# Designing a minibinder against PemK

A threonine on one strand of the growth inhibitor PemK marked the spot where a phenylalanine, a tyrosine and a glutamine of the starting binder converged. Around it lay leucine-rich loops and a partly hydrophobic helix. The binder, a 73-residue miniprotein from a design run against this Pseudomonadota protein, met the site with two helices and the loops at either end.

Target sequence: MTVRGDLVTVSLQGDYGKPRPALIIQSNLLAELESVIVCPITSELRNALFRITIEPDLSNGLQALSQVMADKIATIPRAKIGKTFGRIDDERMRAVERALVLVTGIA

Starting binder: DEDFEFNPDDMRKMAAALAKLAKELEDLAAGRPVPPSGLSPDERFRQFLEVAIDFYFYTMQALGLDPFRFRRQ

In silico complex, binder last:
């Protein structure tokens, strides 16, 4: 059901249930779990560490210049995932992956 | 986190997937057959790392530990 690299809407308690864009991080080998790991996406741009800027295009379906927040990665129940509306390009996905490694402090 | 719901079956399945991938990598290194996947050894190892990162974030949240070791001051 979930596909790593897809952009989906999610309902997070911190957003009072309003749908927000998020990037699916969870490996496709784990796509059927009840839990799904995502990085939220925001159009409130900031100079912050571990943010990856994505320009809107037809493939990703974003409507404005946006940022993936790797330092806000979160595990949510599958039931909180709404519609898939696009897909991240490979270059931007690699940048997110690099940020996730750095966030862990392993590198 | 407020949206996190611990599911012990999910944690167990993540661990099992990781163990299966580790065994496949061991078999490749030993020259033993592995199930066909169309993936290069590098791509198989990347899948292992993907699952490992997923397991890390899940496990840290499940244990109530801070998964962000790079501290933001």
């Amino acid at each position: 059901m979930t596909v790593r690299g897809d952009l989906v809407t999610v309902s997070l308690q911190g957003d009072y249930g309003k749908p927000r864009p998020a990037l699916i991080i969870q490996s496709n080998l784990l796509a059927e779990l009840e839990s799904v790991i995502v990085c939220p996406i925001t159009s409130e741009l900031r100079n912050a560490l571990f943010r990856i800027t994505i320009e809107p295009d037809l493939s990703n379906g974003l409507q404005a210049l946006s940022q993936v927040m790797a330092d806000k990665i979160a595990t949510i129940p599958r039931a909180k995932i709404g519609k898939t509306f696009g897909r991240i390009d490979d270059e931007r996905m690699r940048a997110v992956e690099r940020a996730l490694v750095l966030v862990t402090g392993i590198a | 986190d407020e949206d996190f719901e611990f599911n012990p079956d999910d944690m167990r399945k993540m661990a099992a997937a990781l163990a299966k991938l580790a065994k496949e990598l061991e078999d490749l290194a030993a020259g033993r057959p592995v199930p066909p996947s169309g993936l290069s050894p590098d791509e198989r190892f990347r899948q292992f790392l993907e699952v490992a990162i997923d397991f890390y974030f899940y496990t840290m949240q499940a244990l109530g530990l801070d998964p962000f070791r790079f501290r933001r001051q």

Every structure and every effect on binding described here was predicted by computation, not measured. In each round, a script edited the current lead, and the variant was compared with that lead.

## The C-terminal loop and the first helix

Round 1 changed phenylalanine 68 to alanine in the binder's C-terminal loop, where the ring had rested against the target's Asp71, Ile73 and Val103. Carrying this edit, the binder was predicted to bind better, and it became the current lead. Ala68 only grazed Val103, so new contacts did not explain the gain. The ring may have been awkward to accommodate.

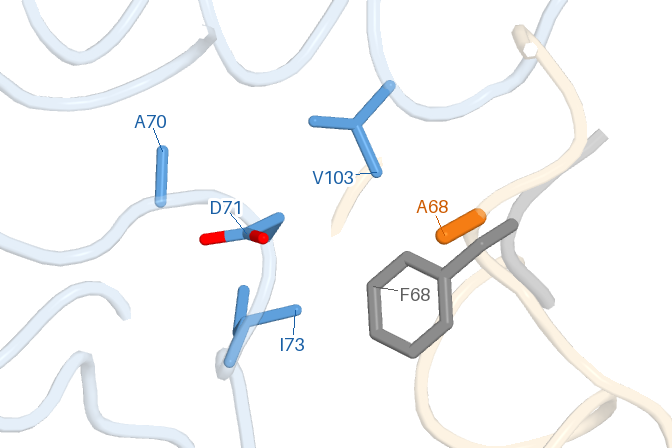
Phenylalanine 68 to alanine near the target's Asp71, Ile73 and Val103, with the old side chain gray, the new one orange and target residues blue. Dashes in these pictures mark polar contacts in a single prediction; a bond that most other predictions lack is treated as absent in the text.

Round 2 changed aspartate 10 to glutamate in the first helix. Asp10 had lain against the target's Leu33 and Glu34, hydrogen bonding to the backbone of Glu34 and Ser35 and to the Ser35 side chain. The prediction flagged a possible affinity loss, and the edit was dropped. Glu10 kept those interactions, but binder Phe57 left target Thr104 and binder Tyr58 stopped packing against Ser35. Fitting in the extra methylene probably displaced the binder a little.

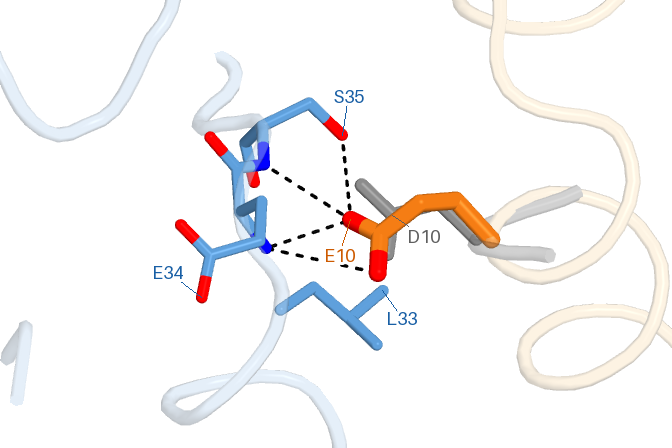
Aspartate 10 to glutamate beside the target's Leu33, Glu34 and Ser35.

## The helical face and the N-terminal loop

Round 3 combined glutamate 2 to proline in the N-terminal loop, alanine 17 to valine in the first helix, and phenylalanine 57 to valine in the second. Glu2 had brushed the target's Gln13 and Gly14, Ala17 had just reached Leu30, and Phe57 had covered Ile73, Leu100, Val103 and Thr104. Taken together, the edits appeared to favor binding in the model, and all were carried forward. Pro2 settled against the target's Gln13, Val17 against Leu29 and Leu30, and Val57 against Ile37 and Ile73. Each was a plausible fit, but this round could not apportion the credit.

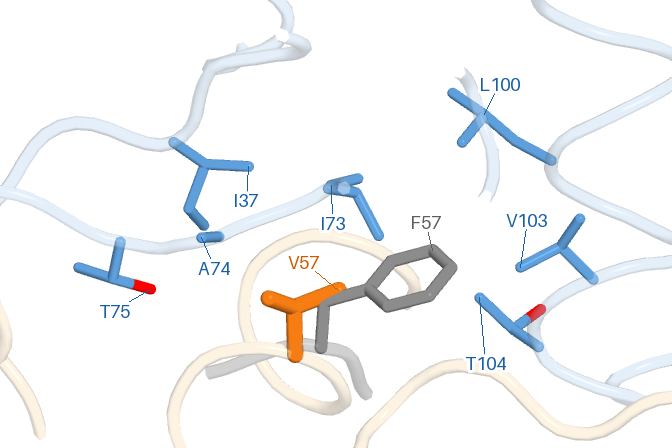
Phenylalanine 57 to valine among the target's Ile37, Ile73, Leu100, Val103 and Thr104.

Round 4 changed glutamine 47 to phenylalanine in the second helix, where Gln47 had leaned on the target's Leu29. For this variant, predicted association was strongly disfavored relative to the current lead, and it was discarded. The complex could not be modelled with confidence, so there were no reliable contacts to read. A rigid ring may not have fitted where a flexible amide did.

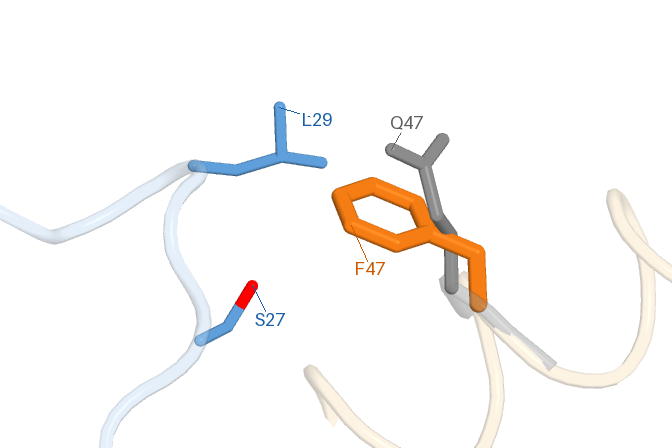
Glutamine 47 to phenylalanine, overlaid on the earlier pose near the target's Ser27 and Leu29.

Round 5 changed methionine 11 to phenylalanine, at a position in the first helix with no consistent target contact. With this edit, the binder was essentially unchanged in predicted binding, and Met11 stayed. Phe11 did not engage the target either, which probably explained the indifference.

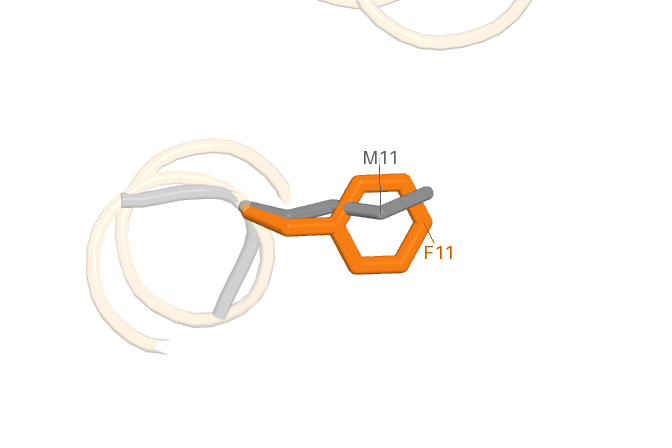
Methionine 11 to phenylalanine, with no target residue near enough to draw.

Round 6 changed phenylalanine 4 to asparagine in the N-terminal loop, where the ring had lain on the target's Thr75. The model flagged a large possible affinity loss, and the edit was rejected. Asn4 found no lasting partner. Binder Pro2 also lost target Gln13, while binder Asp3 lost Leu12 and its hydrogen bond to the Gln13 backbone. The fit of the phenyl ring seemed to position the surrounding loop.

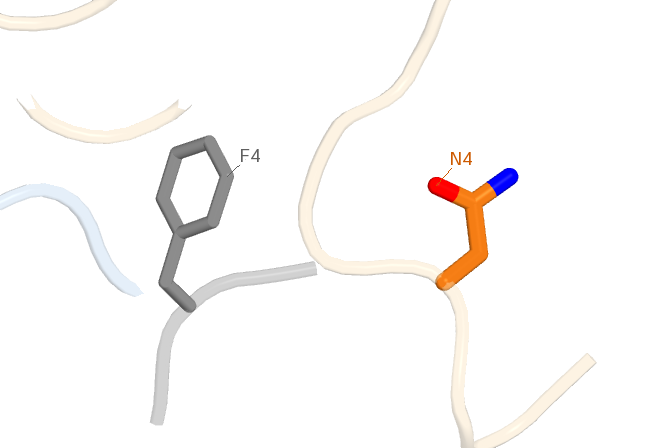
Phenylalanine 4 to asparagine, with the old binder overlaid on the new pose and no target residue near enough to draw.

## Around the target's Leu29 and Leu30

Round 7 changed valine 51 to isoleucine in the second helix, where Val51 had touched the target's Leu29. Taken on its own, the edit appeared to disfavor predicted binding, and it was not kept. Ile51 reached the target's Ser27, Leu29 and Leu30, and polar contacts formed nearby, but binder Leu21 lost Leu29. The added carbon may have crowded a patch that both helices shared.

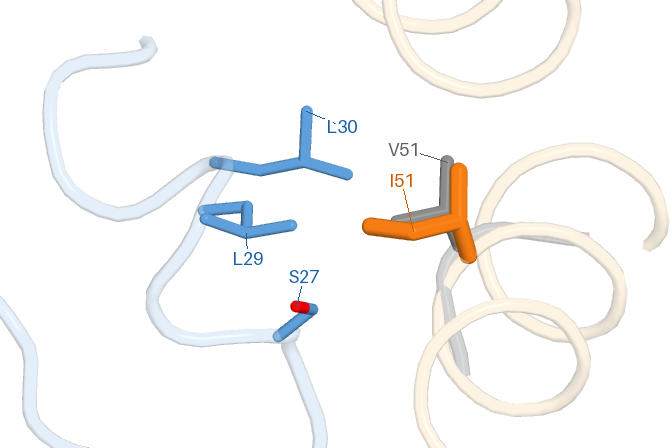
Valine 51 to isoleucine beside the target's Ser27, Leu29 and Leu30.

Round 8 changed methionine 14 to tryptophan in the first helix. Met14 had nestled against the target's Leu30 and Leu33. Association was computed to be less favorable than for the current lead, so methionine remained. Trp14 extended to the target's Gln26 and Ile37 as well, but the N-terminal loop shifted: binder Asp3 left target Leu12 and Gln13, and binder Asp1 picked up Ile76 and Lys80. The bulky indole may have altered how the binder sat.

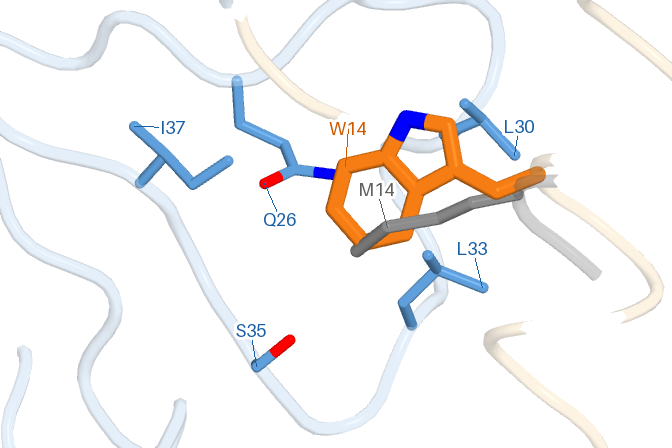
Methionine 14 to tryptophan among the target's Gln26, Leu30, Leu33 and Ile37.

## The C-terminal loop and the middle of the second helix

Round 9 changed phenylalanine 70 to leucine in the C-terminal loop, where Phe70 had met the target's Phe50. Carrying leucine, the binder was predicted to bind about as well as before, and the lead stood. Leu70 lay against the target's Leu102, Val103 and Gly105 instead, with a main-chain hydrogen bond to Val103. One set of contacts apparently compensated for the other.

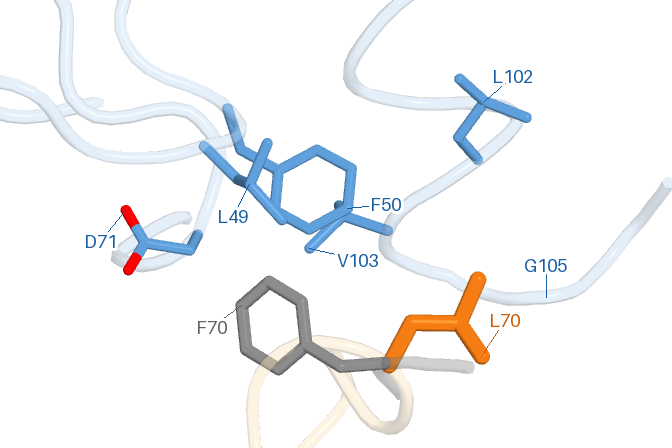
Phenylalanine 70 to leucine near the target's Phe50, Leu102, Val103 and Gly105.

Round 10 changed aspartate 54 to glutamine in the second helix. Asp54 had sat against the target's Gln26, Leu30 and Ile37 and hydrogen bonded to the Ser27 backbone. The prediction flagged a possible affinity gain, and this variant became the current lead. Gln54 kept the Ser27 bond and added one to Gln26, while binder Tyr58 gained a bond to target Ser35, although some contacts elsewhere lapsed. A neutral amide can both donate and accept hydrogen bonds, and was probably cheaper than a carboxylate to bury beside hydrophobic residues.

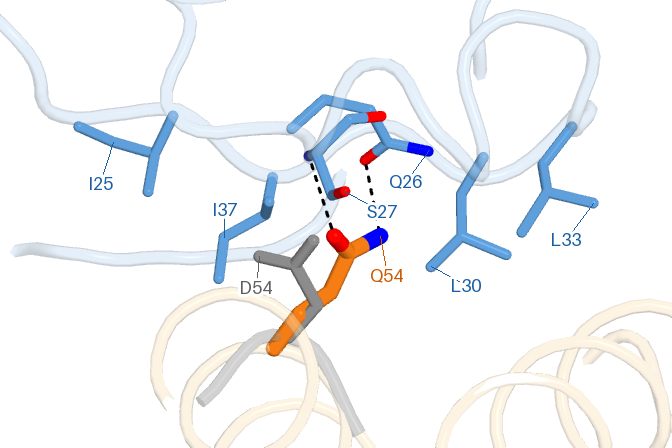
Aspartate 54 to glutamine beside the target's Gln26, Ser27, Leu30 and Ile37.

Round 11 changed valine 57 to arginine, where Val57 had fitted against the target's Ile37 and Ile73. By itself, the edit appeared to disfavor binding strongly in the model, and it was discarded. Arg57 touched the same isoleucines, but binder Asp3, Asp10 and Ile53 lost packing against target Lys80, Ser35 and Ile106, respectively. A long, charged side chain probably suited this hydrophobic spot poorly.

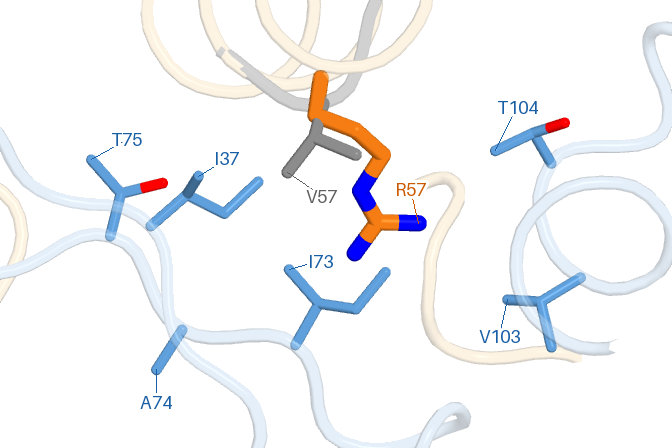
Valine 57 to arginine near the target's Ile37, Ile73 and Val103.

Round 12 combined aspartate 10 to serine, arginine 46 to glutamine in the second helix, and phenylalanine 70 to methionine. Asp10 had held the target's Leu33 to Ser35 stretch, Arg46 had skimmed Arg94 and Glu97, and Phe70 had touched Phe50, Asp71 and Val103. For this variant, predicted association was disfavored relative to the current lead, and none of the edits was kept. Ser10 retained only a hydrogen bond to Ser35, and Gln46 had no regular partner. Met70 touched Gly105 and bonded to the Val103 backbone, while binder Arg71 lost its salt bridge to target Asp71. The lost backbone bonds at position 10 were a plausible cause, but no edit was isolated.

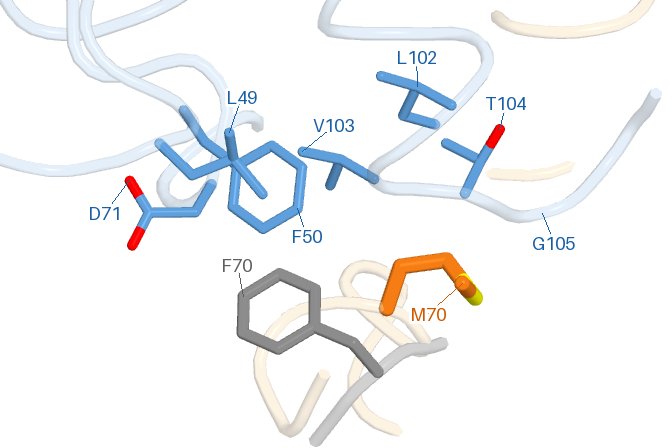
Phenylalanine 70 to methionine near the target's Phe50, Asp71, Val103 and Gly105.

Round 13 changed valine 57 to phenylalanine, restoring the starting residue where valine had met the target's Ile37 and Ile73. Carrying the ring, the binder was impaired in predicted binding, so Val57 stayed. Phe57 additionally reached the target's Leu100, Val103 and Thr104, yet binder Asp3, Asp10 and Ile53 lost the same packing as with arginine. That shared pattern suggested that bulk here unseated other contacts, and that valine had contributed to the predicted gain in round 3.

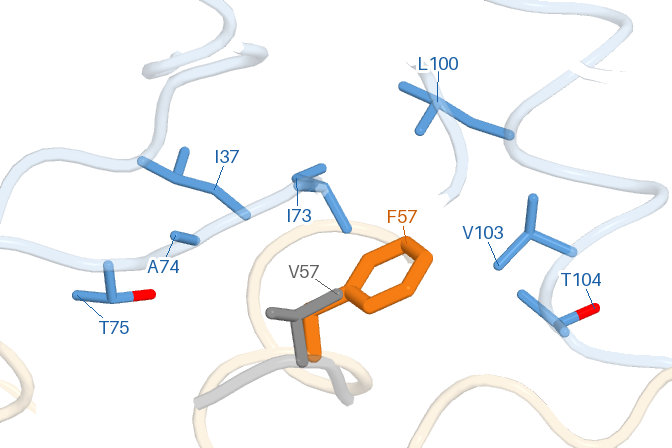
Valine 57 to phenylalanine among the target's Ile37, Ile73, Leu100, Val103 and Thr104.

## Around the target's Thr75 and the flanking loops

Round 14 changed tyrosine 58 to phenylalanine in the second helix. Tyr58 had rested on the target's Ser35 and Thr75 and hydrogen bonded to Ser35. The model flagged a possible affinity loss, and tyrosine was retained. Phe58 preserved the packing but could not make the bond, and binder Arg71 lost its polar links to target Asp71. The hydroxyl therefore seemed useful.

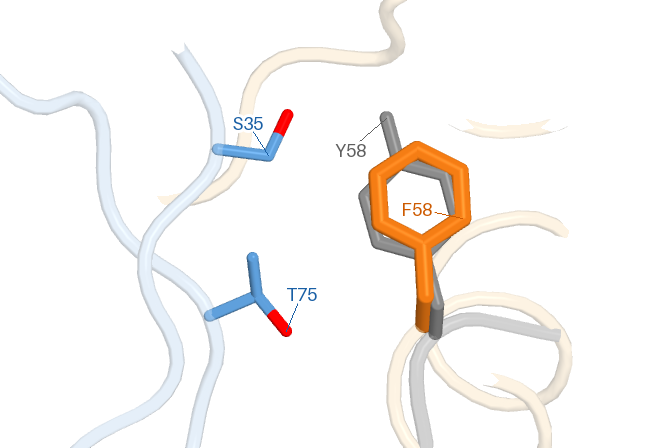
Tyrosine 58 to phenylalanine beside the target's Ser35 and Thr75.

Round 15 changed glutamate 5 to proline in the N-terminal loop, where Glu5 had lain against the target's Pro77. Taken alone, the edit appeared to weaken predicted binding greatly, and it was dropped. Pro5 held no stable contact, and binder Asp3 lost its packing on target Leu12 and Lys80 and its bond to the Gln13 backbone. Proline restricts backbone geometry and may have forced the loop out of shape.

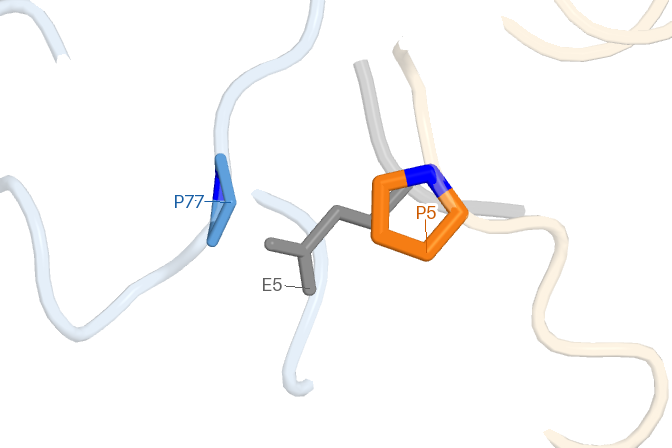
Glutamate 5 to proline beside the target's Pro77.

Round 16 changed arginine 69 to alanine in the C-terminal loop. Arg69 had made a main-chain hydrogen bond with the target's Val103. For the alanine variant, computed association was on par with the current lead, which was kept. Ala69 only brushed Val103, and binder Phe70 left target Phe50, while binder Arg46 and Ala68 gained contacts. This loop seemed able to rearrange at little cost.

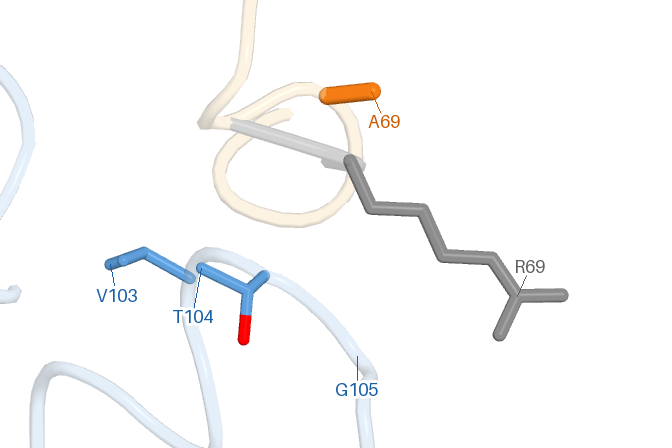
Arginine 69 to alanine near the target's Val103, Thr104 and Gly105.

Round 17 changed phenylalanine 4 to tyrosine, again at the ring lying on the target's Thr75. Carrying this edit, the binder was severely impaired in predicted binding, and Phe4 stayed. Tyr4 still touched Thr75, although binder Asp3 lost packing on target Lys80 and binder Arg71 lost its links to target Asp71. These changes hardly explained so large an effect. Together with asparagine, the result suggested a position that needed a ring without a polar group.

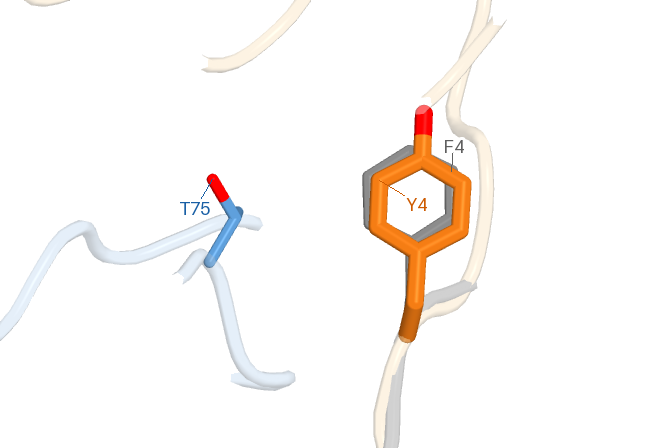
Phenylalanine 4 to tyrosine beside the target's Thr75.

Round 18 combined lysine 13 to alanine in the first helix with alanine 52 to serine and glutamine 61 to arginine in the second. Lys13 had leaned on the target's Leu33, and Ala52 had grazed Ile106. Gln61 had touched Ala74 and Thr75, hydrogen bonding to both the backbone and side chain of Thr75. The prediction flagged a possible affinity loss, and the set was rejected. Ala13 and Ser52 made only glancing contacts, Arg61 bonded to the target's Ile73 backbone instead, and binder Tyr58 lost its bond to Ser35. Giving up Thr75 may have mattered, though the edits could not be separated.

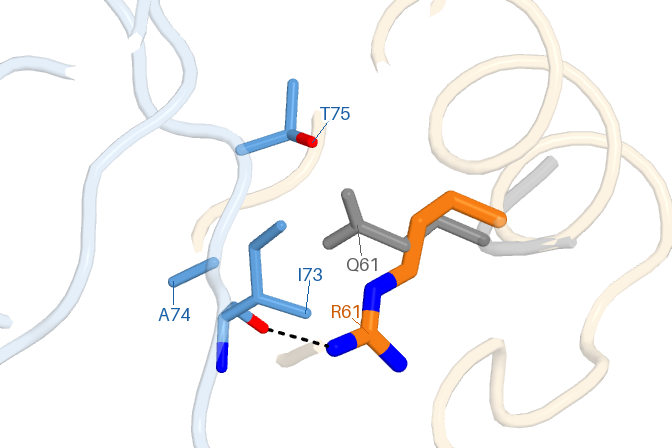
Glutamine 61 to arginine near the target's Ile73, Ala74 and Thr75.

## What PemK wants from a binder

The best design was the lead from round 10. It carried Pro2, Val17, Gln54, Val57 and Ala68, had a confidently modelled interface, and was predicted to bind far better than the start.

Final binder: DPDFEFNPDDMRKMAAVLAKLAKELEDLAAGRPVPPSGLSPDERFRQFLEVAIQFYVYTMQALGLDPARFRRQ

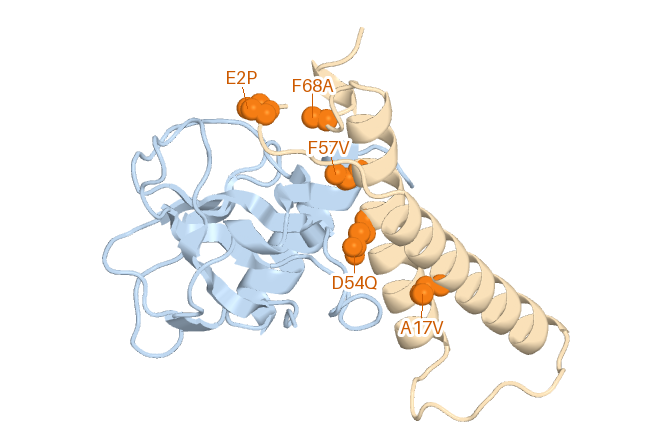
The final complex, with the target pale blue, the binder pale orange and side chains that differ from the start as orange spheres.

Around the target's Thr75, the predictions favored phenylalanine at binder position 4 and tyrosine at 58, whose hydroxyl reached Ser35. Gln61 supplied hydrogen bonds to Thr75, though it was never edited alone. In the N-terminal loop, Glu5 was preferred to proline, with Asp3 lying against the target's Leu12, Gln13 and Lys80.

Along the helices, they favored a short aspartate at position 10 for the target's Glu34 and Ser35, a neutral glutamine at 54 for Gln26 and Ser27, and a compact valine at 57 for Ile37 and Ile73. The target's Leu29, Leu30 and Leu33 were covered by moderately sized side chains, including binder Met14, Val17, Leu21 and Gln47. In the C-terminal loop, alanine was preferred to phenylalanine at 68, while 69 and 70 tolerated the single edits tried, as did position 11 off the interface.

The predictions argued against extra bulk at binder positions 10, 14, 47, 51 and 57, a positive charge at 57, a polar group at 4 and proline at 5. On this surface they generally favored side chains that fitted without disturbing their neighbors over larger ones that touched more of the target.